Mutating a nanobody against a bacterial DUF4254 domain

The target is a bacterial DUF4254 domain-containing protein: MAETVGSLVDKLSIIELKIYHMREQAERPDAEPEFVERCVGRLEVMRMQRDDLAQELSTLLTDIASGRVVPKVYRQFKMYNDPQYRQPAS

The starting nanobody, numbered sequentially along its chain, is: QVQLVESGGGLVQPGGSLRLSCAASGFTGTIKAMGWYRQAPGKQRELVARFLTGLSIVYADSVKGRFTISGDNAKNTVYLQMNSLKPEDTAVYYCNAIILDSDGNGKPSYYWGQGTQVTVSS

The predicted pose of the binder on its target:
Amino acid sequence: MAETVGSLVDKLSIIELKIYHMREQAERPDAEPEFVERCVGRLEVMRMQRDDLAQELSTLLTDIASGRVVPKVYRQFKMYNDPQYRQPAS
Amino acid sequence: QVQLVESGGGLVQPGGSLRLSCAASGFTGTIKAMGWYRQAPGKQRELVARFLTGLSIVYADSVKGRFTISGDNAKNTVYLQMNSLKPEDTAVYYCNAIILDSDGNGKPSYYWGQGTQVTVSS
């Protein structure tokens, strides 16, 4: 399935929550250094994944704004969600 | 090779102060965490203070308000300012660092210093 703005935002929300919890684990005073090292390694991977998703979202938004990509609505309002009918007031 | 060199330990009276230093060298990557652990005779090594670079600082409950960890990025050096020292603080203090090597496979490694003795006694 092609990525949508909604799907990318959902994935970003999930990865941010995972980063938050992994950071919390690394901050435990009773965590042994080997465990902290593993947490740091996982955080580095998760941050790269988060940054890649954020870049993908930014690219998609730019493409939509320029008209290069027309967003699809697969479930409800494909015919009602024509950008021409929803042009911004400003 | 990565080296962590501690200094600043010694003998001090109760209520006194010491400042430990740990200089990191021999790497081309990024320091992701640095901290201090201590081990008293007959006890397990325990955390004193740790920071995740650019994020947060964790202290053991027994040292909060008395000890402060700080860093000097230009020198790849972390400090532990120890105030209001108590006999219970007597231990070997070890520097620990977690470093992500710029030439590595994206996997950090942890390293220990040799330790420096802190003795608090009248």
């Amino acid at each position: 399935m092609a990525e949508t703005v909604g799907s990318l935002v959902d994935k970003l929300s999930i990865i941010e929550l995972k980063i938050y919890h992994m950071r919390e684990q690394a901050e435990r005073p009773d965590a042994e250094p080997e465990f902290v090292e593993r947490c740091v390694g996982r955080l580095e991977v998760m941050r790269m994944q988060r940054d890649d998703l954020a870049q993908e979202l930014s690219t998609l938004l730019t493409d939509i704004a320029s008209g290069r990509v027309v967003p699809k609505v697969y479930r409800q309002f494909k015919m009602y969600n024509d950008p021409q009918y929803r042009q911004p007031a400003s | 090779q990565v080296q962590l060199v501690e200094s600043g330990g010694g003998l001090v009276q109760p209520g006194g102060s010491l400042r430990l230093s740990c200089a990191a060298s021999g790497f081309t990557g990024t320091i992701k965490a640095m901290g201090w652990y201590r081990q008293a005779p007959g006890k397990q090594r325990e955390l004193v203070a740790r920071f995740l670079t650019g994020l947060s600082i964790v202290y053991a409950d027994s040292v909060k308000g008395r000890f402060t960890i700080s860093g000097d990025n230009a020198k790849n050096t972390v400090y532990l300012q120890m105030n209001s020292l108590k006999p219970e603080d007597t231990a070997v203090y070890y520097c620990n660092a977690i470093i992500l090597d710029s030439d590595g496979n994206g996997k950090p490694s942890y390293y220990w210093g040799q330790g420096t003795q802190v003795t608090v006694s009248s």

All structures and changes in binding described here are predicted by computation, not measured.

The first mutant changes leucine 55 to tyrosine in CDR2 and proline 108 to lysine in CDR3. In the parent, the best design so far, Leu55 rests against target Arg23, and Pro108 against target Glu37, Val40 and Gly41. The predicted contest between mutant and parent is a tie. Tyr55 spreads across target Ile19, Arg23, Leu43 and Arg47, whereas Lys108 only grazes Glu37. Gains and losses may cancel, and neither mutation is kept.

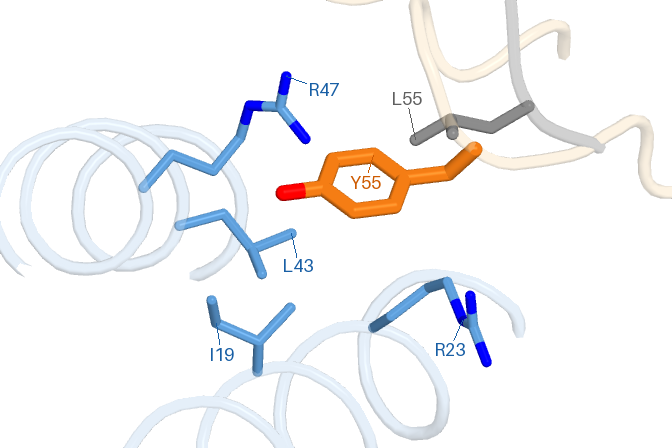
Leucine 55 to tyrosine, with the old side chain in gray, the new one in orange, and target Ile19, Arg23, Leu43 and Arg47 in blue. Here and below, any dashes link polar atoms that lie close in one sampled model; the text goes by what most predictions agree on, which may be fewer bonds.

The next mutant changes only leucine 55 to isoleucine, at the same contact with target Arg23. In this binder, the mutation is predicted to improve binding. Ile55 keeps the packing and adds a backbone hydrogen bond to Arg23, while binder Arg45 gains a salt bridge to target Glu32. The branch near the backbone may settle the loop more favorably. This mutant becomes the parent.

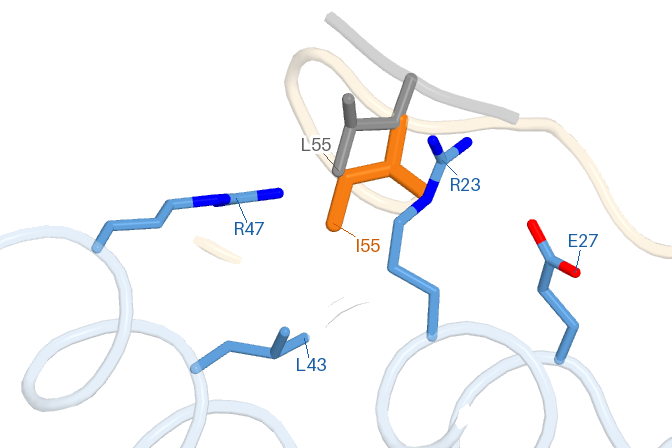
Leucine 55 to isoleucine, with target Arg23, Glu27, Leu43 and Arg47.

Arginine 50 to asparagine alters a CDR2 residue that hydrogen-bonds to the backbone of target Ala26, Arg28 and Ala31 and lies against Val36. The mutant is expected to bind far less strongly than the parent. No reliable binding arrangement emerges. Asparagine can donate hydrogen bonds, but probably lacks the reach to span these backbone carbonyls.

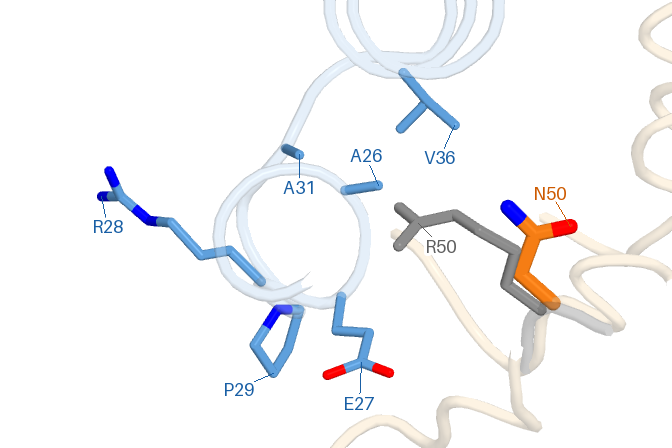
Arginine 50 to asparagine, with target residues 26 to 29, Ala31 and Val36.

Tyrosine 110 to alanine removes a CDR3 ring that lies against target Glu34 and Glu37. The calculation suggests essentially unchanged binding. Ala110 hardly reaches Glu37, and the salt bridge from binder Arg45 disappears. Evidently the ring offers little net benefit, but the parent is retained.

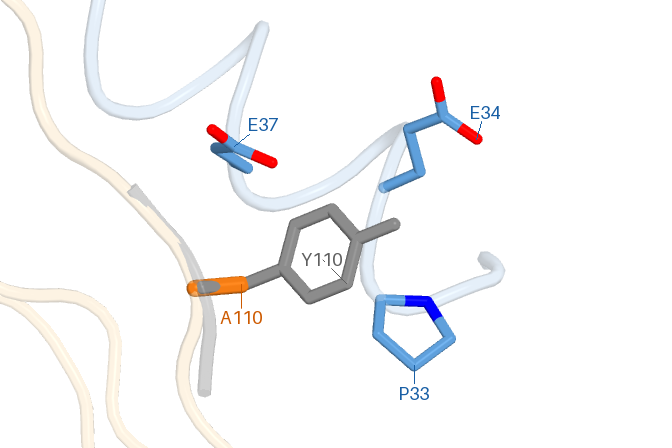
Tyrosine 110 to alanine, with target Pro33, Glu34 and Glu37.

Valine 58 to methionine lengthens a CDR2 side chain that sits against target Glu27 and Pro29. The predicted advantage goes to the parent. The mutant cannot be placed on the target with confidence, perhaps because a long, flexible chain fits this spot less well than a compact one.

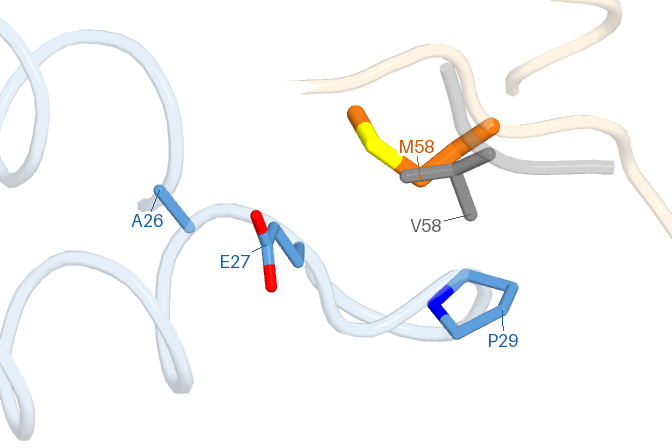
Valine 58 to methionine, with target Ala26, Glu27 and Pro29.

Arginine 50 to leucine puts a hydrocarbon in place of the group that bonds to the target backbone. This mutation is predicted to impair binding severely. Again the model finds no dependable complex. A leucine side chain cannot form hydrogen bonds, which supports the view that those of Arg50 anchor the interface.

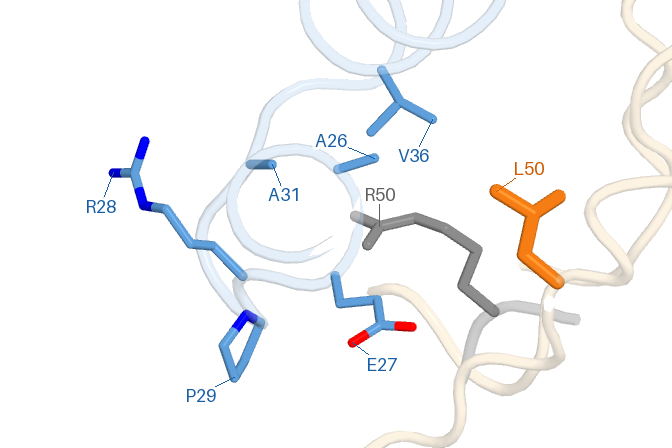
Arginine 50 to leucine, with target residues 26 to 29, Ala31 and Val36.

Leucine 52 to asparagine and valine 58 to threonine together make CDR2 more polar. Leu52 touches target Ala26 and Glu27, and Val58 touches Glu27 and Pro29. In the model, this mutant seems to bind about as strongly as the parent. It docks differently, however, with Asn52 hydrogen-bonded to target Gln49 and Asp52, and Thr58 against that aspartate. The tie therefore says little about the original site, and the parent stays.

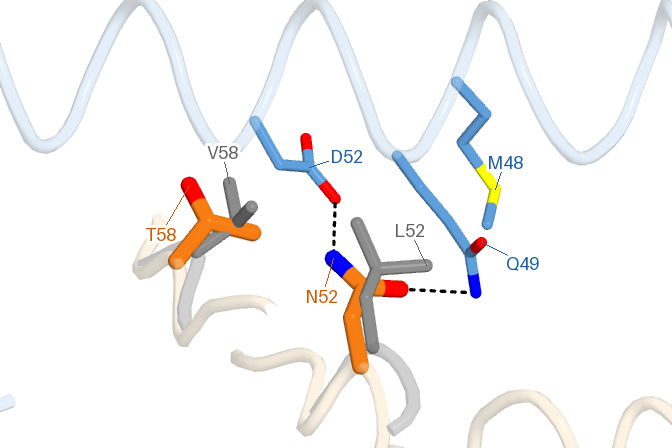
Leucine 52 to asparagine and valine 58 to threonine, with the parent overlaid on the new pose, beside target Met48, Gln49 and Asp52.

Isoleucine 55 to aspartate is paired with glycine 104 to tyrosine. Ile55 packs against and hydrogen-bonds to target Arg23, while Gly104 in CDR3 has no lasting contact. The prediction points to poorer binding. Asp55 only brushes Arg23 and forms no salt bridge despite the opposite charges, and Tyr104 finds no steady partner. Lost packing at position 55 is a plausible cause, although the two mutations are not separated.

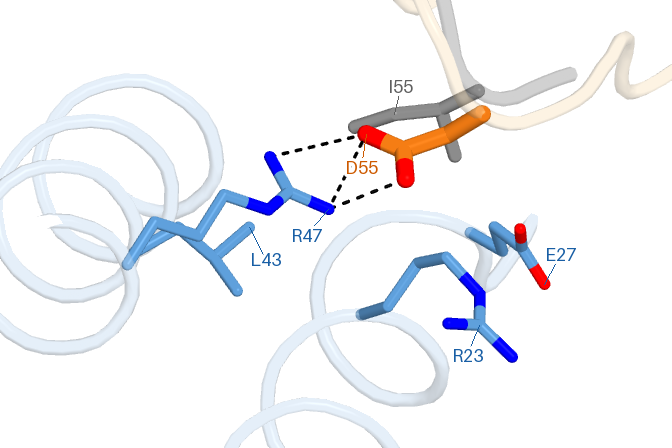
Isoleucine 55 to aspartate, with target Arg23, Glu27, Leu43 and Arg47.

Serine 56 to threonine adds a methyl group to a CDR2 residue that hydrogen-bonds to target Glu27. Compared for predicted binding, the parent comes out ahead. The mutant has no well-defined position on the target. Since the hydroxyl is still present, the added branch may crowd the site or strain the loop.

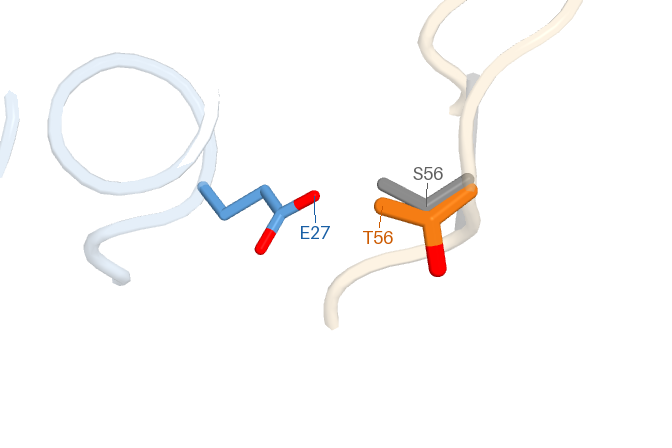
Serine 56 to threonine, with target Glu27.

Glycine 104 to lysine places a positive charge at a CDR3 position with no steady target contact. The mutation has no appreciable effect on predicted binding. Lys104 also stays clear of the target, so its charge presumably has nothing to pair with. It is not kept.

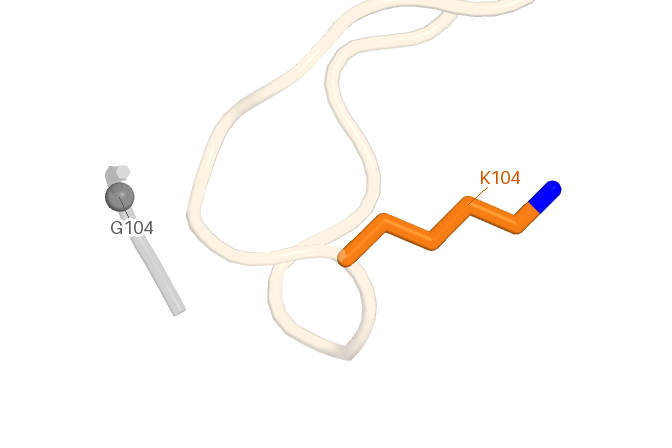
Glycine 104 to lysine, with the parent overlaid on the new pose and no target residue near enough to draw.

Proline 108 to isoleucine replaces the ring that lies on target Glu37, Val40 and Gly41. The mutant is expected to bind about as well as the parent. Ile108 covers Val40 and Gly41 and trades Glu37 for Glu44, apparently an even exchange along the target helix. Proline stays.

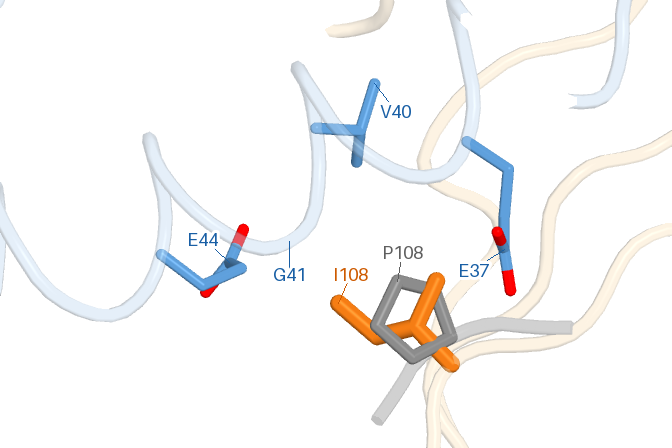
Proline 108 to isoleucine, with target Glu37, Val40, Gly41 and Glu44.

Isoleucine 98 to tyrosine enlarges a CDR3 residue that packs against target Val36 and Glu37. Modelling suggests much poorer binding. No convincing complex forms, possibly because the ring cannot fit a space that suits the shape of isoleucine.

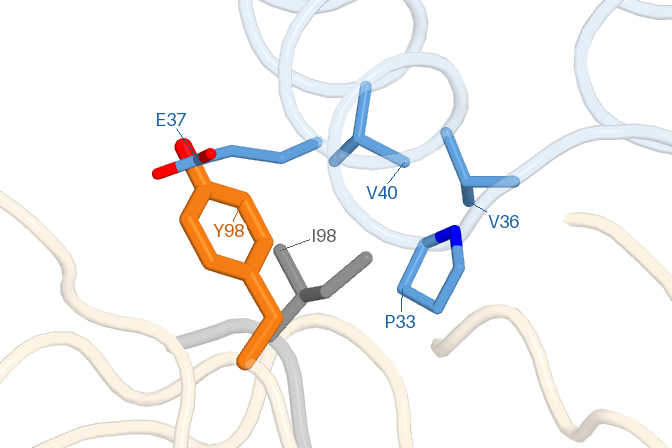
Isoleucine 98 to tyrosine, with target Pro33, Val36, Glu37 and Val40.

Isoleucine 98 to methionine is combined with leucine 100 to valine. The parent residues contact the same target helix, Ile98 at Val36 and Glu37, and Leu100 at Glu44. The predicted advantage lies heavily with the parent. The mutant's placement is uncertain. Both new residues are hydrophobic, so shape probably matters here, but either or both could be responsible.

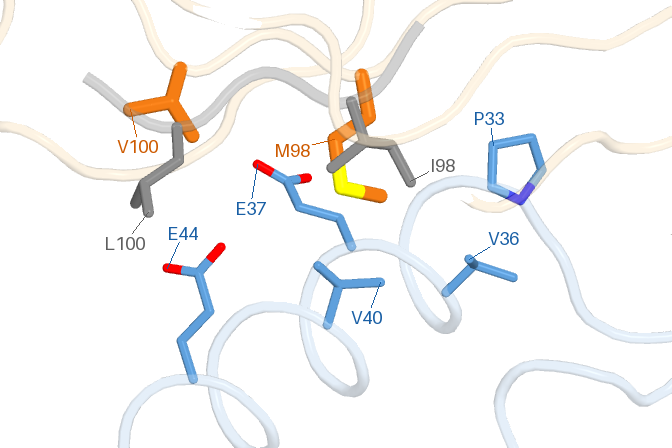
Isoleucine 98 to methionine and leucine 100 to valine, with target Pro33, Val36, Glu37, Val40 and Glu44.

Tyrosine 110 to methionine exchanges the ring beside target Glu34 and Glu37 for a flexible chain. Introduced into the parent, it improves predicted binding. Met110 keeps both contacts, reaches target Pro33 and makes a backbone hydrogen bond to Glu37. It may follow the helix surface better than tyrosine while supplying packing that alanine cannot. This mutant is the new parent.

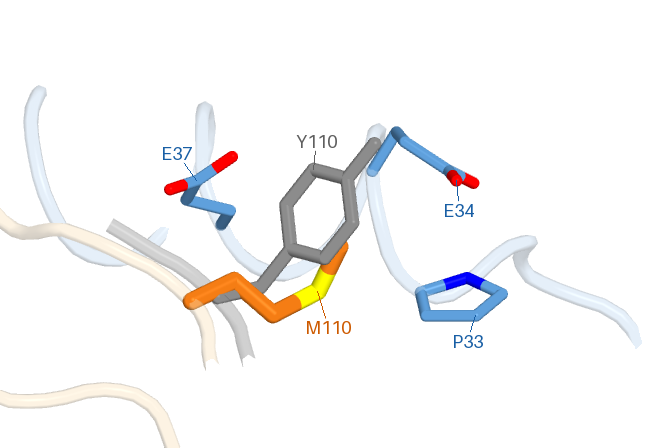
Tyrosine 110 to methionine, with target Pro33, Glu34 and Glu37.

Alanine 33 to valine in CDR1 comes with serine 56 to glycine. Ala33 has no steady contact, and Ser56 hydrogen-bonds to target Glu27. In the model, the mutant appears to bind more strongly than the parent. Val33 lightly touches target Val36 and Val40, while Gly56 gives up the hydrogen bond. Valine may fill a small hydrophobic gap, or glycine may relax the loop, but neither can be credited alone. Both are carried forward.

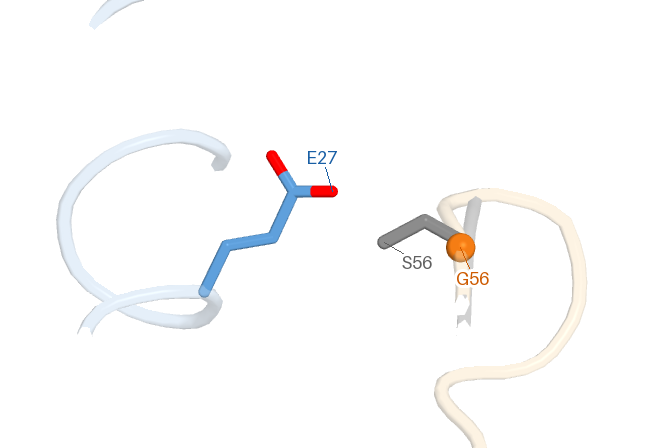
Serine 56 to glycine, with target Glu27.

Valine 58 to methionine is now tried in this parent, where Val58 still touches target Glu27 and Pro29. The calculation indicates weaker binding. This time a complex is resolved, with Met58 touching Glu27 but missing Pro29, which again suggests that the compact residue fits better.

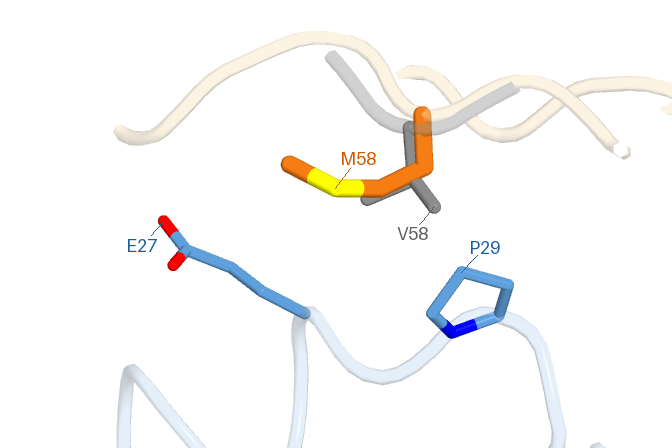
Valine 58 to methionine, with target Glu27 and Pro29.

Asparagine 105 to glycine accompanies methionine 110 to proline in CDR3. Asn105 has no steady contact, whereas Met110 lies on target Pro33, Glu34 and Glu37. The prediction strongly favors the parent. Gly105 stays out of contact, Pro110 retains only packing on Glu37, and binder Arg45 loses its hold on target Glu32 and Pro33. Proline has no amide hydrogen for the backbone bond to Glu37, making it the likelier cause, though the glycine may contribute.

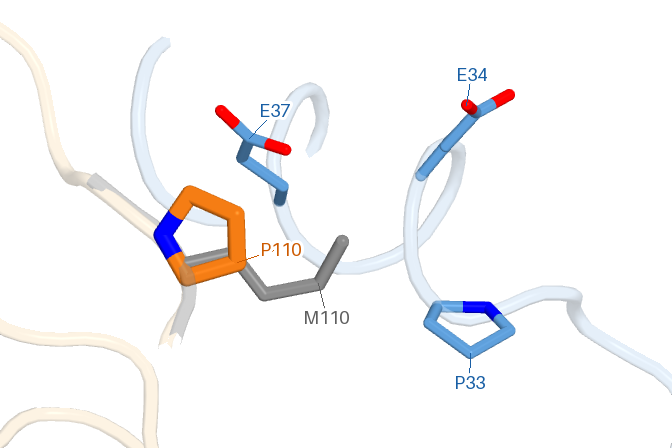
Methionine 110 to proline, with target Pro33, Glu34 and Glu37.

Arginine 50 to isoleucine is paired with glycine 56 to arginine. Arg50 makes its backbone bonds to target Ala26, Arg28 and Ala31, and Gly56 just grazes Glu27. Together the mutations greatly impair predicted binding. The nanobody moves elsewhere, with Ile50 on target Ser58 and Arg56 in a salt bridge with target Asp51. As the earlier single mutants imply, losing Arg50 could be enough to explain this.

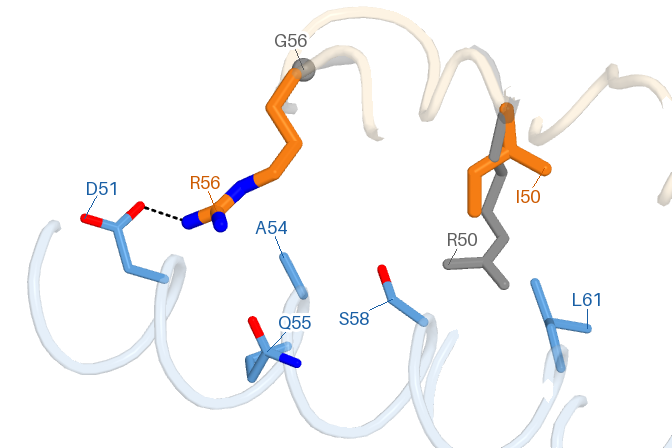
Arginine 50 to isoleucine and glycine 56 to arginine, with the parent overlaid on the new pose, near target Asp51, Ala54 and Ser58.

Valine 33 to aspartate puts a charge where the binder lightly touches target Val36 and Val40. This mutant is expected to bind less strongly than the parent. Asp33 barely meets Val36, and binder Arg50 loses its bond to target Ala31. A carboxylate is probably ill suited to this hydrophobic patch.

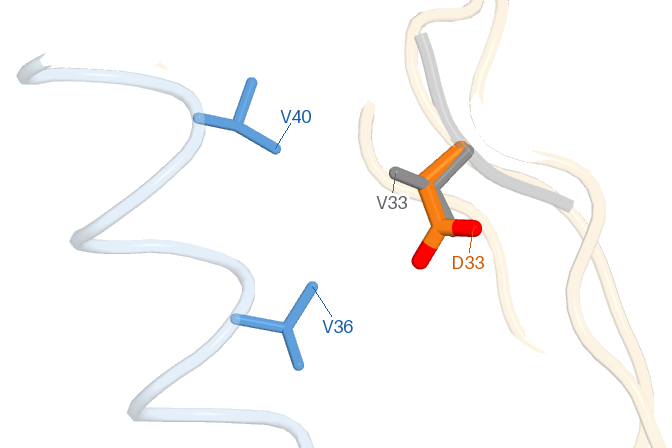
Valine 33 to aspartate, with target Val36 and Val40.

The best design thus carries alanine 33 to valine, leucine 55 to isoleucine, serine 56 to glycine and tyrosine 110 to methionine. It is predicted to bind far better than the starting nanobody, with moderate confidence in its interface.

Its sequence is: QVQLVESGGGLVQPGGSLRLSCAASGFTGTIKVMGWYRQAPGKQRELVARFLTGIGIVYADSVKGRFTISGDNAKNTVYLQMNSLKPEDTAVYYCNAIILDSDGNGKPSMYWGQGTQVTVSS

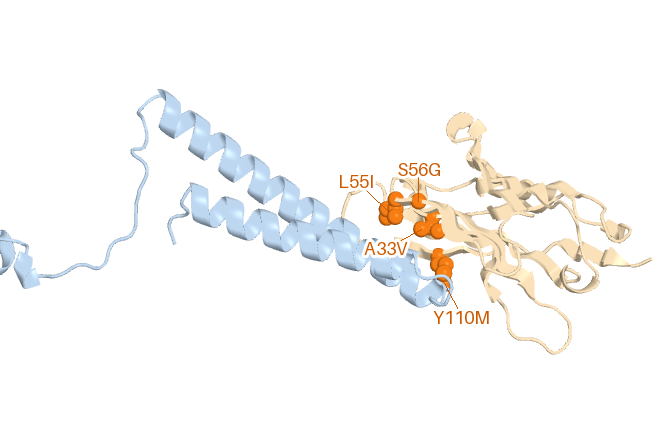
The final complex, with the target in pale blue, the binder in pale orange and the mutated side chains as orange spheres.

Above all, the predictions favor arginine at binder position 50, bonded to the target backbone at Ala26, Arg28 and Ala31. Around it they favor closely fitting hydrophobic residues: Ile55 on target Arg23 and Glu27, Val58 on Glu27 and Pro29, Ile98 on Val36, Glu37 and Val40, and Met110 on Pro33, Glu34 and Glu37. Binder Val33 and Gly56 are favored as a pair. The framework also takes part, with binder Tyr37, Leu47 and Trp112 covering target Pro29 and Pro33, and Arg45 pairing with Glu32 and Glu34, although these positions are untested. Binder position 104 tolerates lysine and 108 tolerates isoleucine, without gain.

The predictions argue against replacing binder Arg50, and against tyrosine at 98, threonine at 56, methionine at 58 and aspartate at 33. Aspartate at 55, proline at 110, and methionine at 98 with valine at 100 are also suspect, though seen only in double mutants. Despite its many glutamates, this surface appears to reward fitted packing and backbone hydrogen bonds more than added charge.